Refining a nanobody against an archaeal DNA-binding domain

A cysteine on one of the target's helices lies in the site studied here, among helical, strand and loop residues. The target is an archaeal protein annotated as containing a methylated-DNA-[protein]-cysteine S-methyltransferase DNA binding domain, and the binder is a nanobody. All structures and binding effects described here are computed, and none is measured.

Target sequence: MGKQKEARQNRLIREIYNFVCVNPGVGSAAIYGYLAADLKMRNQGLSARKIGFFIPRYCKKYIRIEKRSEGRMYFPIESLDNKIEDV

Starting nanobody: QVQLAESGGGLVQPGGSLRLSCSASGGFSRIALVGWYRQAPGKQRELVASIFLRLSDRTNYADSVKGRFTISRDNVEKRVYLEMNNLKPEDTAVYYCNAKFARREYWGQGTQVTVSS

Predicted complex (target, then binder):
Amino acid sequence: MGKQKEARQNRLIREIYNFVCVNPGVGSAAIYGYLAADLKMRNQGLSARKIGFFIPRYCKKYIRIEKRSEGRMYFPIESLDNKIEDV
Amino acid sequence: QVQLAESGGGLVQPGGSLRLSCSASGGFSRIALVGWYRQAPGKQRELVASIFLRLSDRTNYADSVKGRFTISRDNVEKRVYLEMNNLKPEDTAVYYCNAKFARREYWGQGTQVTVSS
């Protein structure tokens, strides 16, 4: 994987995780709304649907998915230690 | 239940420096975002600076403190700092540490910062 593609992917992981950490229980539409407010993120062709495919593929170490009747809800995995030197 | 403790406040002359410190009972392992807020008499509490502690390289600052204040974390002492340089009288306020993760939010008791000749 090229360095630029990996860097963009890692940024997307971090932005999604940060939002979910302080807004637990949201769906991909809310995450998309947050990301679309940033012009750089909007230019990457994002959508709520693409975020819904992205999370289980790239974010499963960090984000727990709960299936509800109204759709998927996303929560941070709370058992992760956040040492100052780690993140 | 996380308990936050602030320290490092005090009286300083204009142009001076202070470093505020925030510690959390049990450390910050269950915290995702730490913010410093301040409240001057008769004003609303405002965010001064924040730092994400999980998978993040993001810090944020109020426009009024950019270039003068630095928020950081210390892996060894398990603290979050607000380094305040070139202090002005308008920085006078009670400064509060705030910590968030998921729907949990915690506040410290605050530390007074007074910038006066």

Numbering runs sequentially along each chain. Every swap is in the nanobody, and each trial is built on and compared with the best design so far, called the template.

Trial 1. L53P/L55I, both in CDR2, is predicted to be severely damaging. L53 has no stable contact, but L55 nestles among target R14, Y17, Y62 and V87. The variant cannot be docked reliably. Proline may strain the loop or isoleucine may fit poorly, and this pair cannot tell us which.

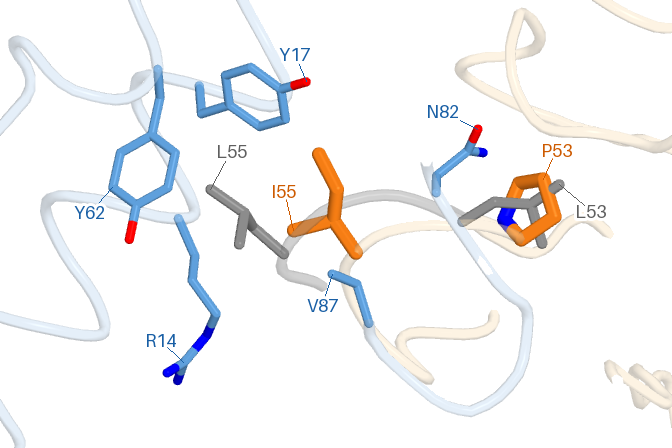
L53P/L55I laid onto the template's pose near target R14, Y17, Y62 and V87, with old side chains gray, new ones orange and target residues blue. These views use one predicted model apiece and draw its polar contacts as dashes; the text follows the consensus of the predictions, so the two can differ.

Trial 2. F28V/L33K in CDR1 underperforms in silico. F28 only grazes target N82, while L33 rests against target V22. No dependable pose emerges. A charged lysine is a plausible mismatch for valine, although the smaller residue at 28 may also contribute.

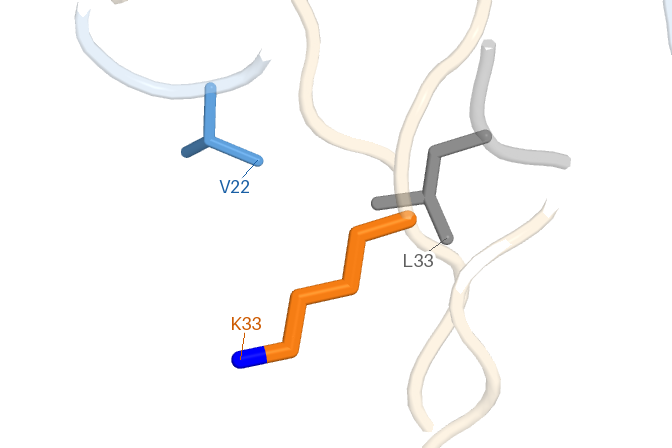
L33K beside target V22.

Trial 3. A32S in CDR1 is expected to reduce affinity. The alanine methyl lies against target C21, and with serine the placement becomes uncertain. This small nonpolar contact probably offers a hydroxyl little in return for shedding water.

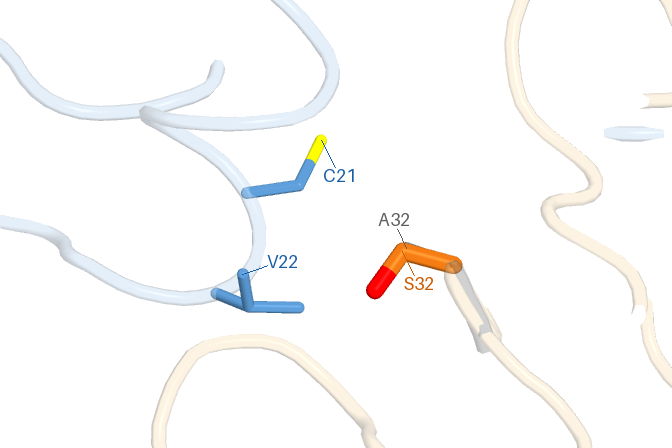
A32S laid onto the template's pose near target C21 and V22.

Trial 4. R103I/R104D in CDR3 is far inferior by the score. R103 lies against target P24 and hydrogen-bonds to its backbone, while R104 forms a salt bridge with target E78. The variant has no trustworthy pose. Aspartate could repel E78, but both arginines go at once, so the cause stays open.

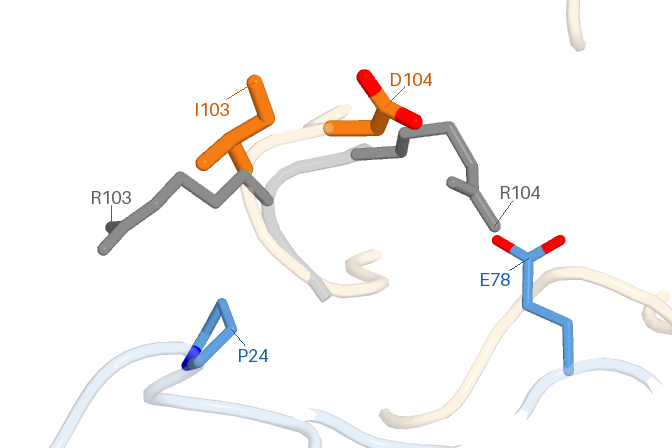
R103I/R104D with target P24 and E78.

Trial 5. F52D/F101Y is predicted to be very harmful. F52 in CDR2 leans on target N18, and F101 in CDR3 covers target C21, P76 and E78. The model no longer settles on a complex. Both swaps add polarity where a plain ring sits, and either could be responsible.

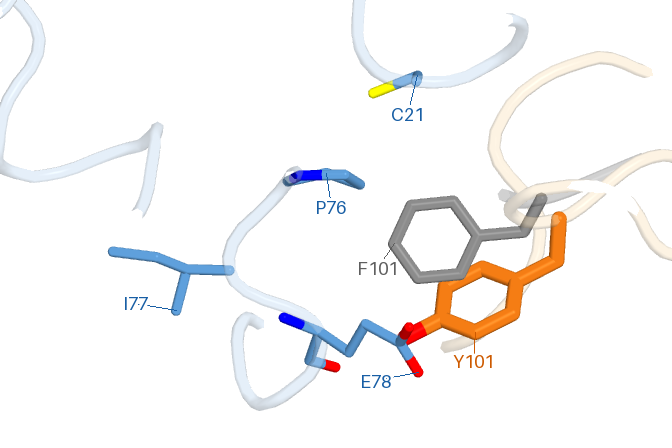
F101Y laid onto the template's pose near target C21, P76, I77 and E78.

Trial 6. L55I alone underperforms in silico, though less severely than in trial 1, suggesting that proline adds a cost there. The fit against target R14, Y17, Y62 and V87 gives way to an uncertain pose. Isoleucine matches leucine in size but branches nearer the backbone, so shape appears to matter.

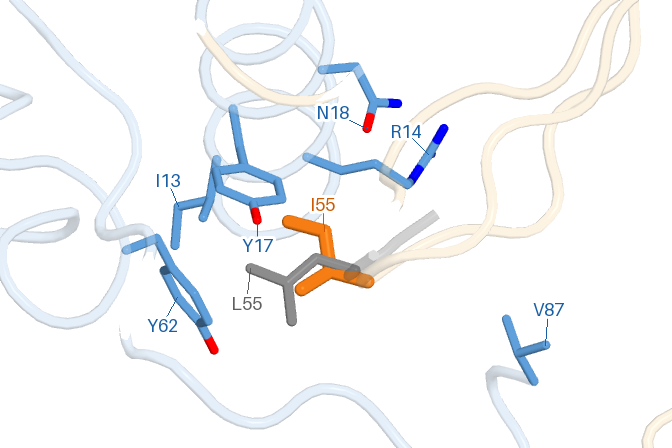
L55I among target R14, Y17, Y62 and V87.

Trial 7. R103Y in CDR3 is expected to enhance affinity. Tyrosine gives up arginine's hydrogen bond to the backbone of target P24 but stays against that residue. Aromatic rings often stack well on proline, which may outweigh the lost bond. This design becomes the template.

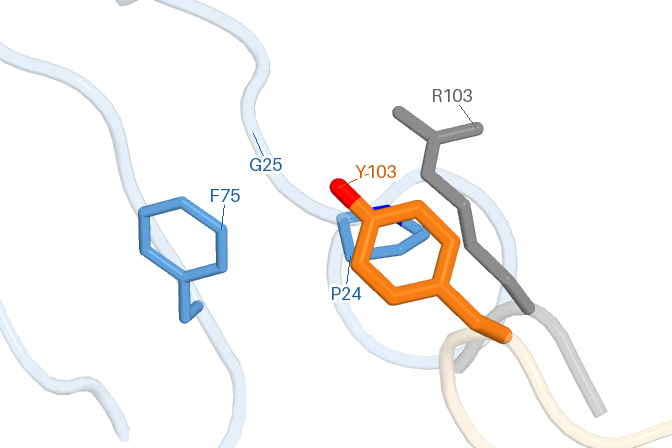
R103Y beside target P24, G25 and F75.

Trial 8. L55F/R104T is expected to reduce affinity sharply. In the template, L55 meets target R14, Y17, Y62 and now I84, while R104 still pairs with target E78. No convincing pose remains. The ring may crowd leucine's niche, and threonine cannot form a salt bridge.

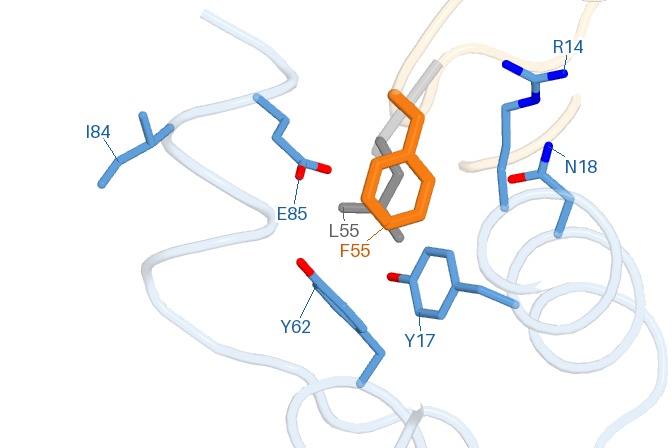
L55F among target R14, Y17, Y62 and I84.

Trial 9. L55V/F101Y underperforms badly in silico and leaves the docking unresolved. Valine may be too short to fill the space among target R14, Y17, Y62 and I84. Tyrosine adds a hydroxyl to the ring that contacts target C21, P76 and E78, but this swap again has company, so its own cost is unknown.

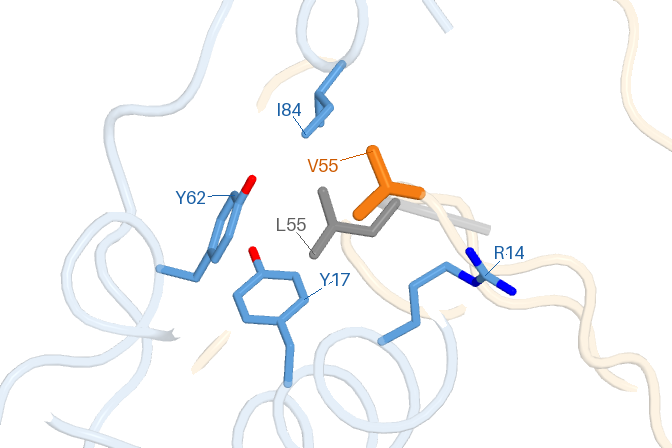
L55V laid onto the template's pose near target R14, Y17, Y62 and I84.

Trial 10. S29A/S56D is predicted to be tolerated, with essentially no change. In CDR1, position 29 goes from brushing target D86 and V87 to a backbone hydrogen bond with target E85. In CDR2, position 56 trades a hydrogen bond to target N18 for a salt bridge with target R14. New bonds need not bring a net gain, and the template stays.

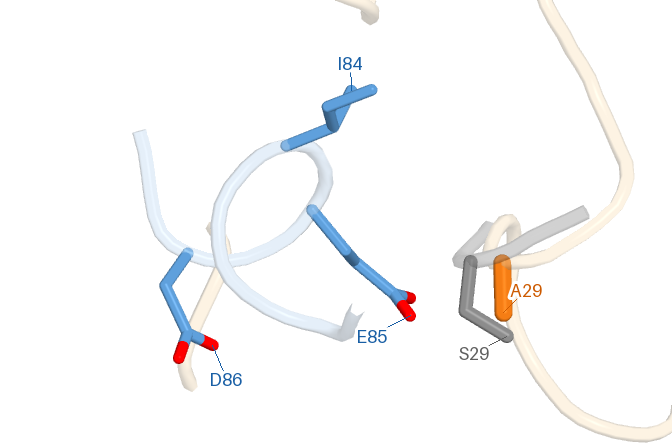
S29A near target I84, E85 and D86.

Trial 11. R54H/R58V in CDR2 is predicted to be highly damaging. R54 hydrogen-bonds to target Y17 and lies against it and I84. R58 forms a salt bridge with target E15 and a hydrogen bond to target Y34. Both replacements are shorter and may not reach these partners, and the pose becomes unreliable.

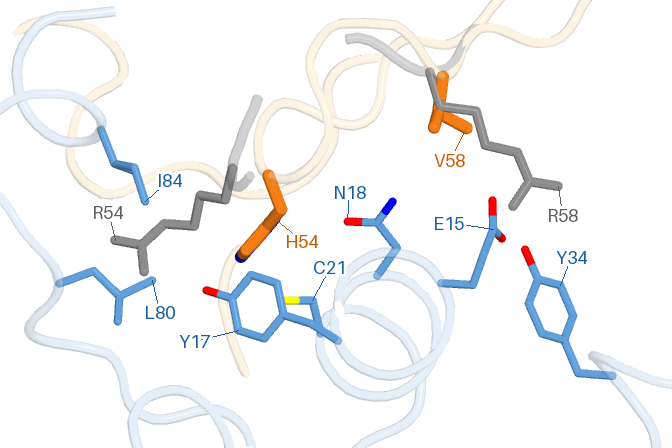
R54H/R58V laid onto the template's pose near target E15, Y17, Y34 and I84.

Trial 12. S56A/R58T in CDR2 outperforms the template in silico. Position 56 loses its bond to target N18 and only skims target R14. Position 58 gives up target E15 and Y34 for faint contact with R14 and N18. These contacts do not explain the gain, but R58 proves dispensable here, casting suspicion on R54H in trial 11. Both swaps are carried forward.

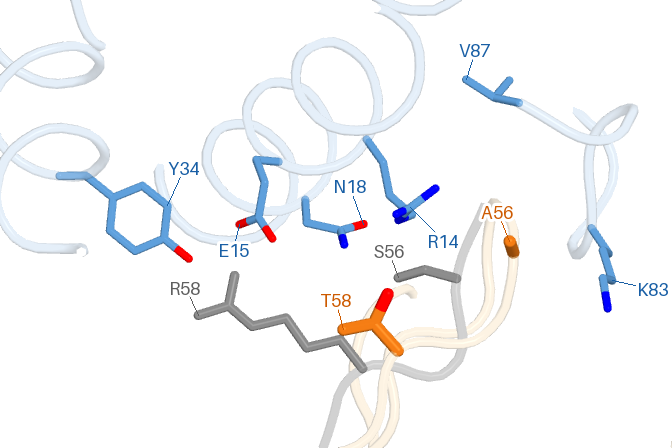
S56A/R58T near target R14, E15, N18 and Y34.

Trial 13. A102Y in CDR3 is inferior by the score. The backbone hydrogen bond with target C21 survives, and the ring adds contacts with target P24, F75 and P76. However, the nanobody's F101 loses its contact with P76, so the bulkier residue may gain ground at its neighbour's expense.

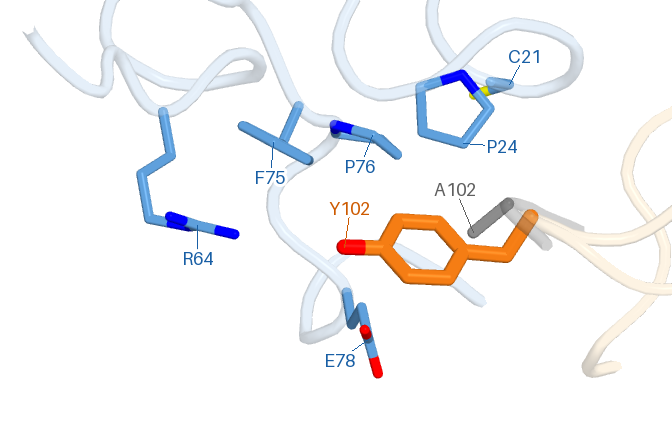
A102Y among target C21, P24, F75 and P76.

Trial 14. R30E/T58N is expected to reduce affinity greatly. In this template, R30 in CDR1 has only marginal contact with target E78, as does T58 in CDR2 with target R14 and N18. Such light contacts hardly explain why no credible pose is found, though glutamate may be repelled by the target's acidic loop.

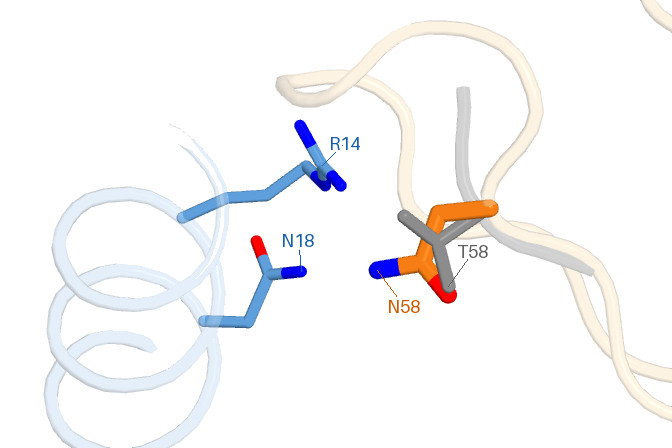
T58N laid onto the template's pose near target R14 and N18.

Trial 15. L33F/L53I is predicted to be advantageous. F33 in CDR1 keeps the contact with target V22, and I53 in CDR2, previously without a partner, just reaches target K83. Elsewhere, the nanobody's A56 gains a backbone hydrogen bond with target V87, and its Y103 meets target F75. The pair may seat the loops better, and both swaps join the template.

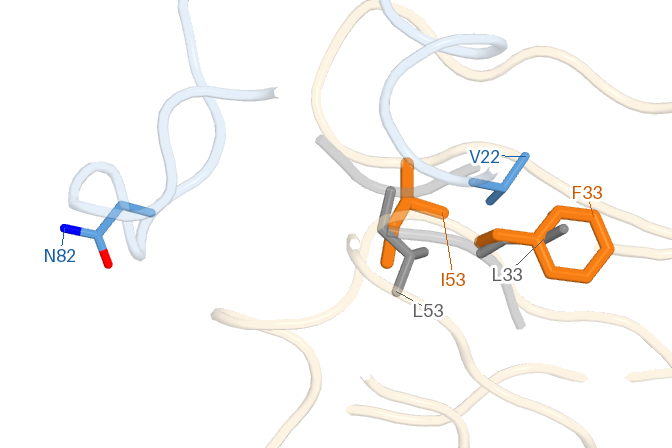
L33F/L53I with target V22 and N82.

Trial 16. R54L in CDR2 is predicted to be strongly harmful. Arginine hydrogen-bonds to target Y17 and the backbone of L80, and shares a backbone bond with target I84. Leucine touches target Y17, Y62 and L80 but makes none of these bonds, and the nanobody shifts. Its A32 moves from target C21 to Y17, its F33 moves from V22 to R14 and N18, and its F52 leaves N18. Arginine's bonds appear to hold the whole arrangement in register.

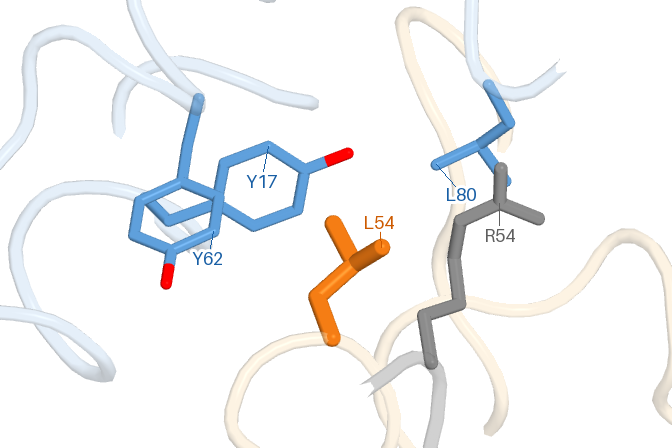
R54L near target Y17, Y62 and L80, with the old binder laid onto the new pose.

The best design comes from trial 15 and carries L33F/L53I/S56A/R58T/R103Y. It is far superior to the start by the score, and its interface is modelled with confidence.

Final nanobody: QVQLAESGGGLVQPGGSLRLSCSASGGFSRIAFVGWYRQAPGKQRELVASIFIRLADTTNYADSVKGRFTISRDNVEKRVYLEMNNLKPEDTAVYYCNAKFAYREYWGQGTQVTVSS

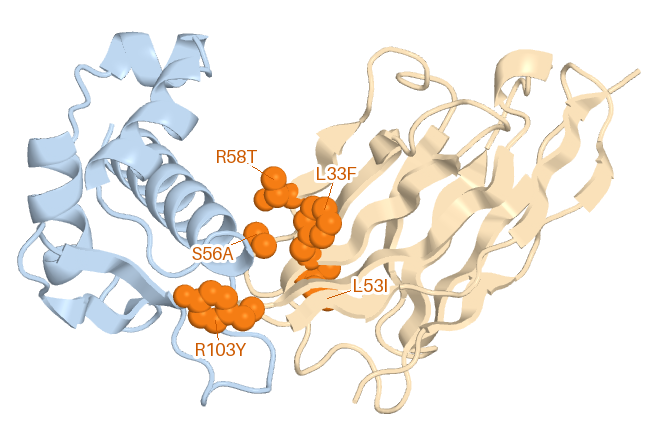
The final complex, with the target pale blue, the nanobody pale orange and side chains that differ from the start as orange spheres.

The predictions favor a binder anchored around target Y17, with arginine at 54 for hydrogen bonds and leucine at 55 for shape. Around target C21 and V22, they favor a small nonpolar residue at 32 and a hydrophobic one at 33, with F52 and F101 retained in every template. Beside target P24 and F75, tyrosine suits 103, while 102 does better as alanine than as tyrosine. Alanine at 56 and threonine at 58 work well together.

In the final model, the nanobody's R104 and R30 pair with target E78 and D81, and its D57 with target K83, although none is tested alone. The predictions argue against leucine at 54, isoleucine at 55, serine at 32 and tyrosine at 102. On the weaker evidence of paired swaps, they also discourage acidic residues facing the target's acidic loop and added polarity at 33, 52 or 101.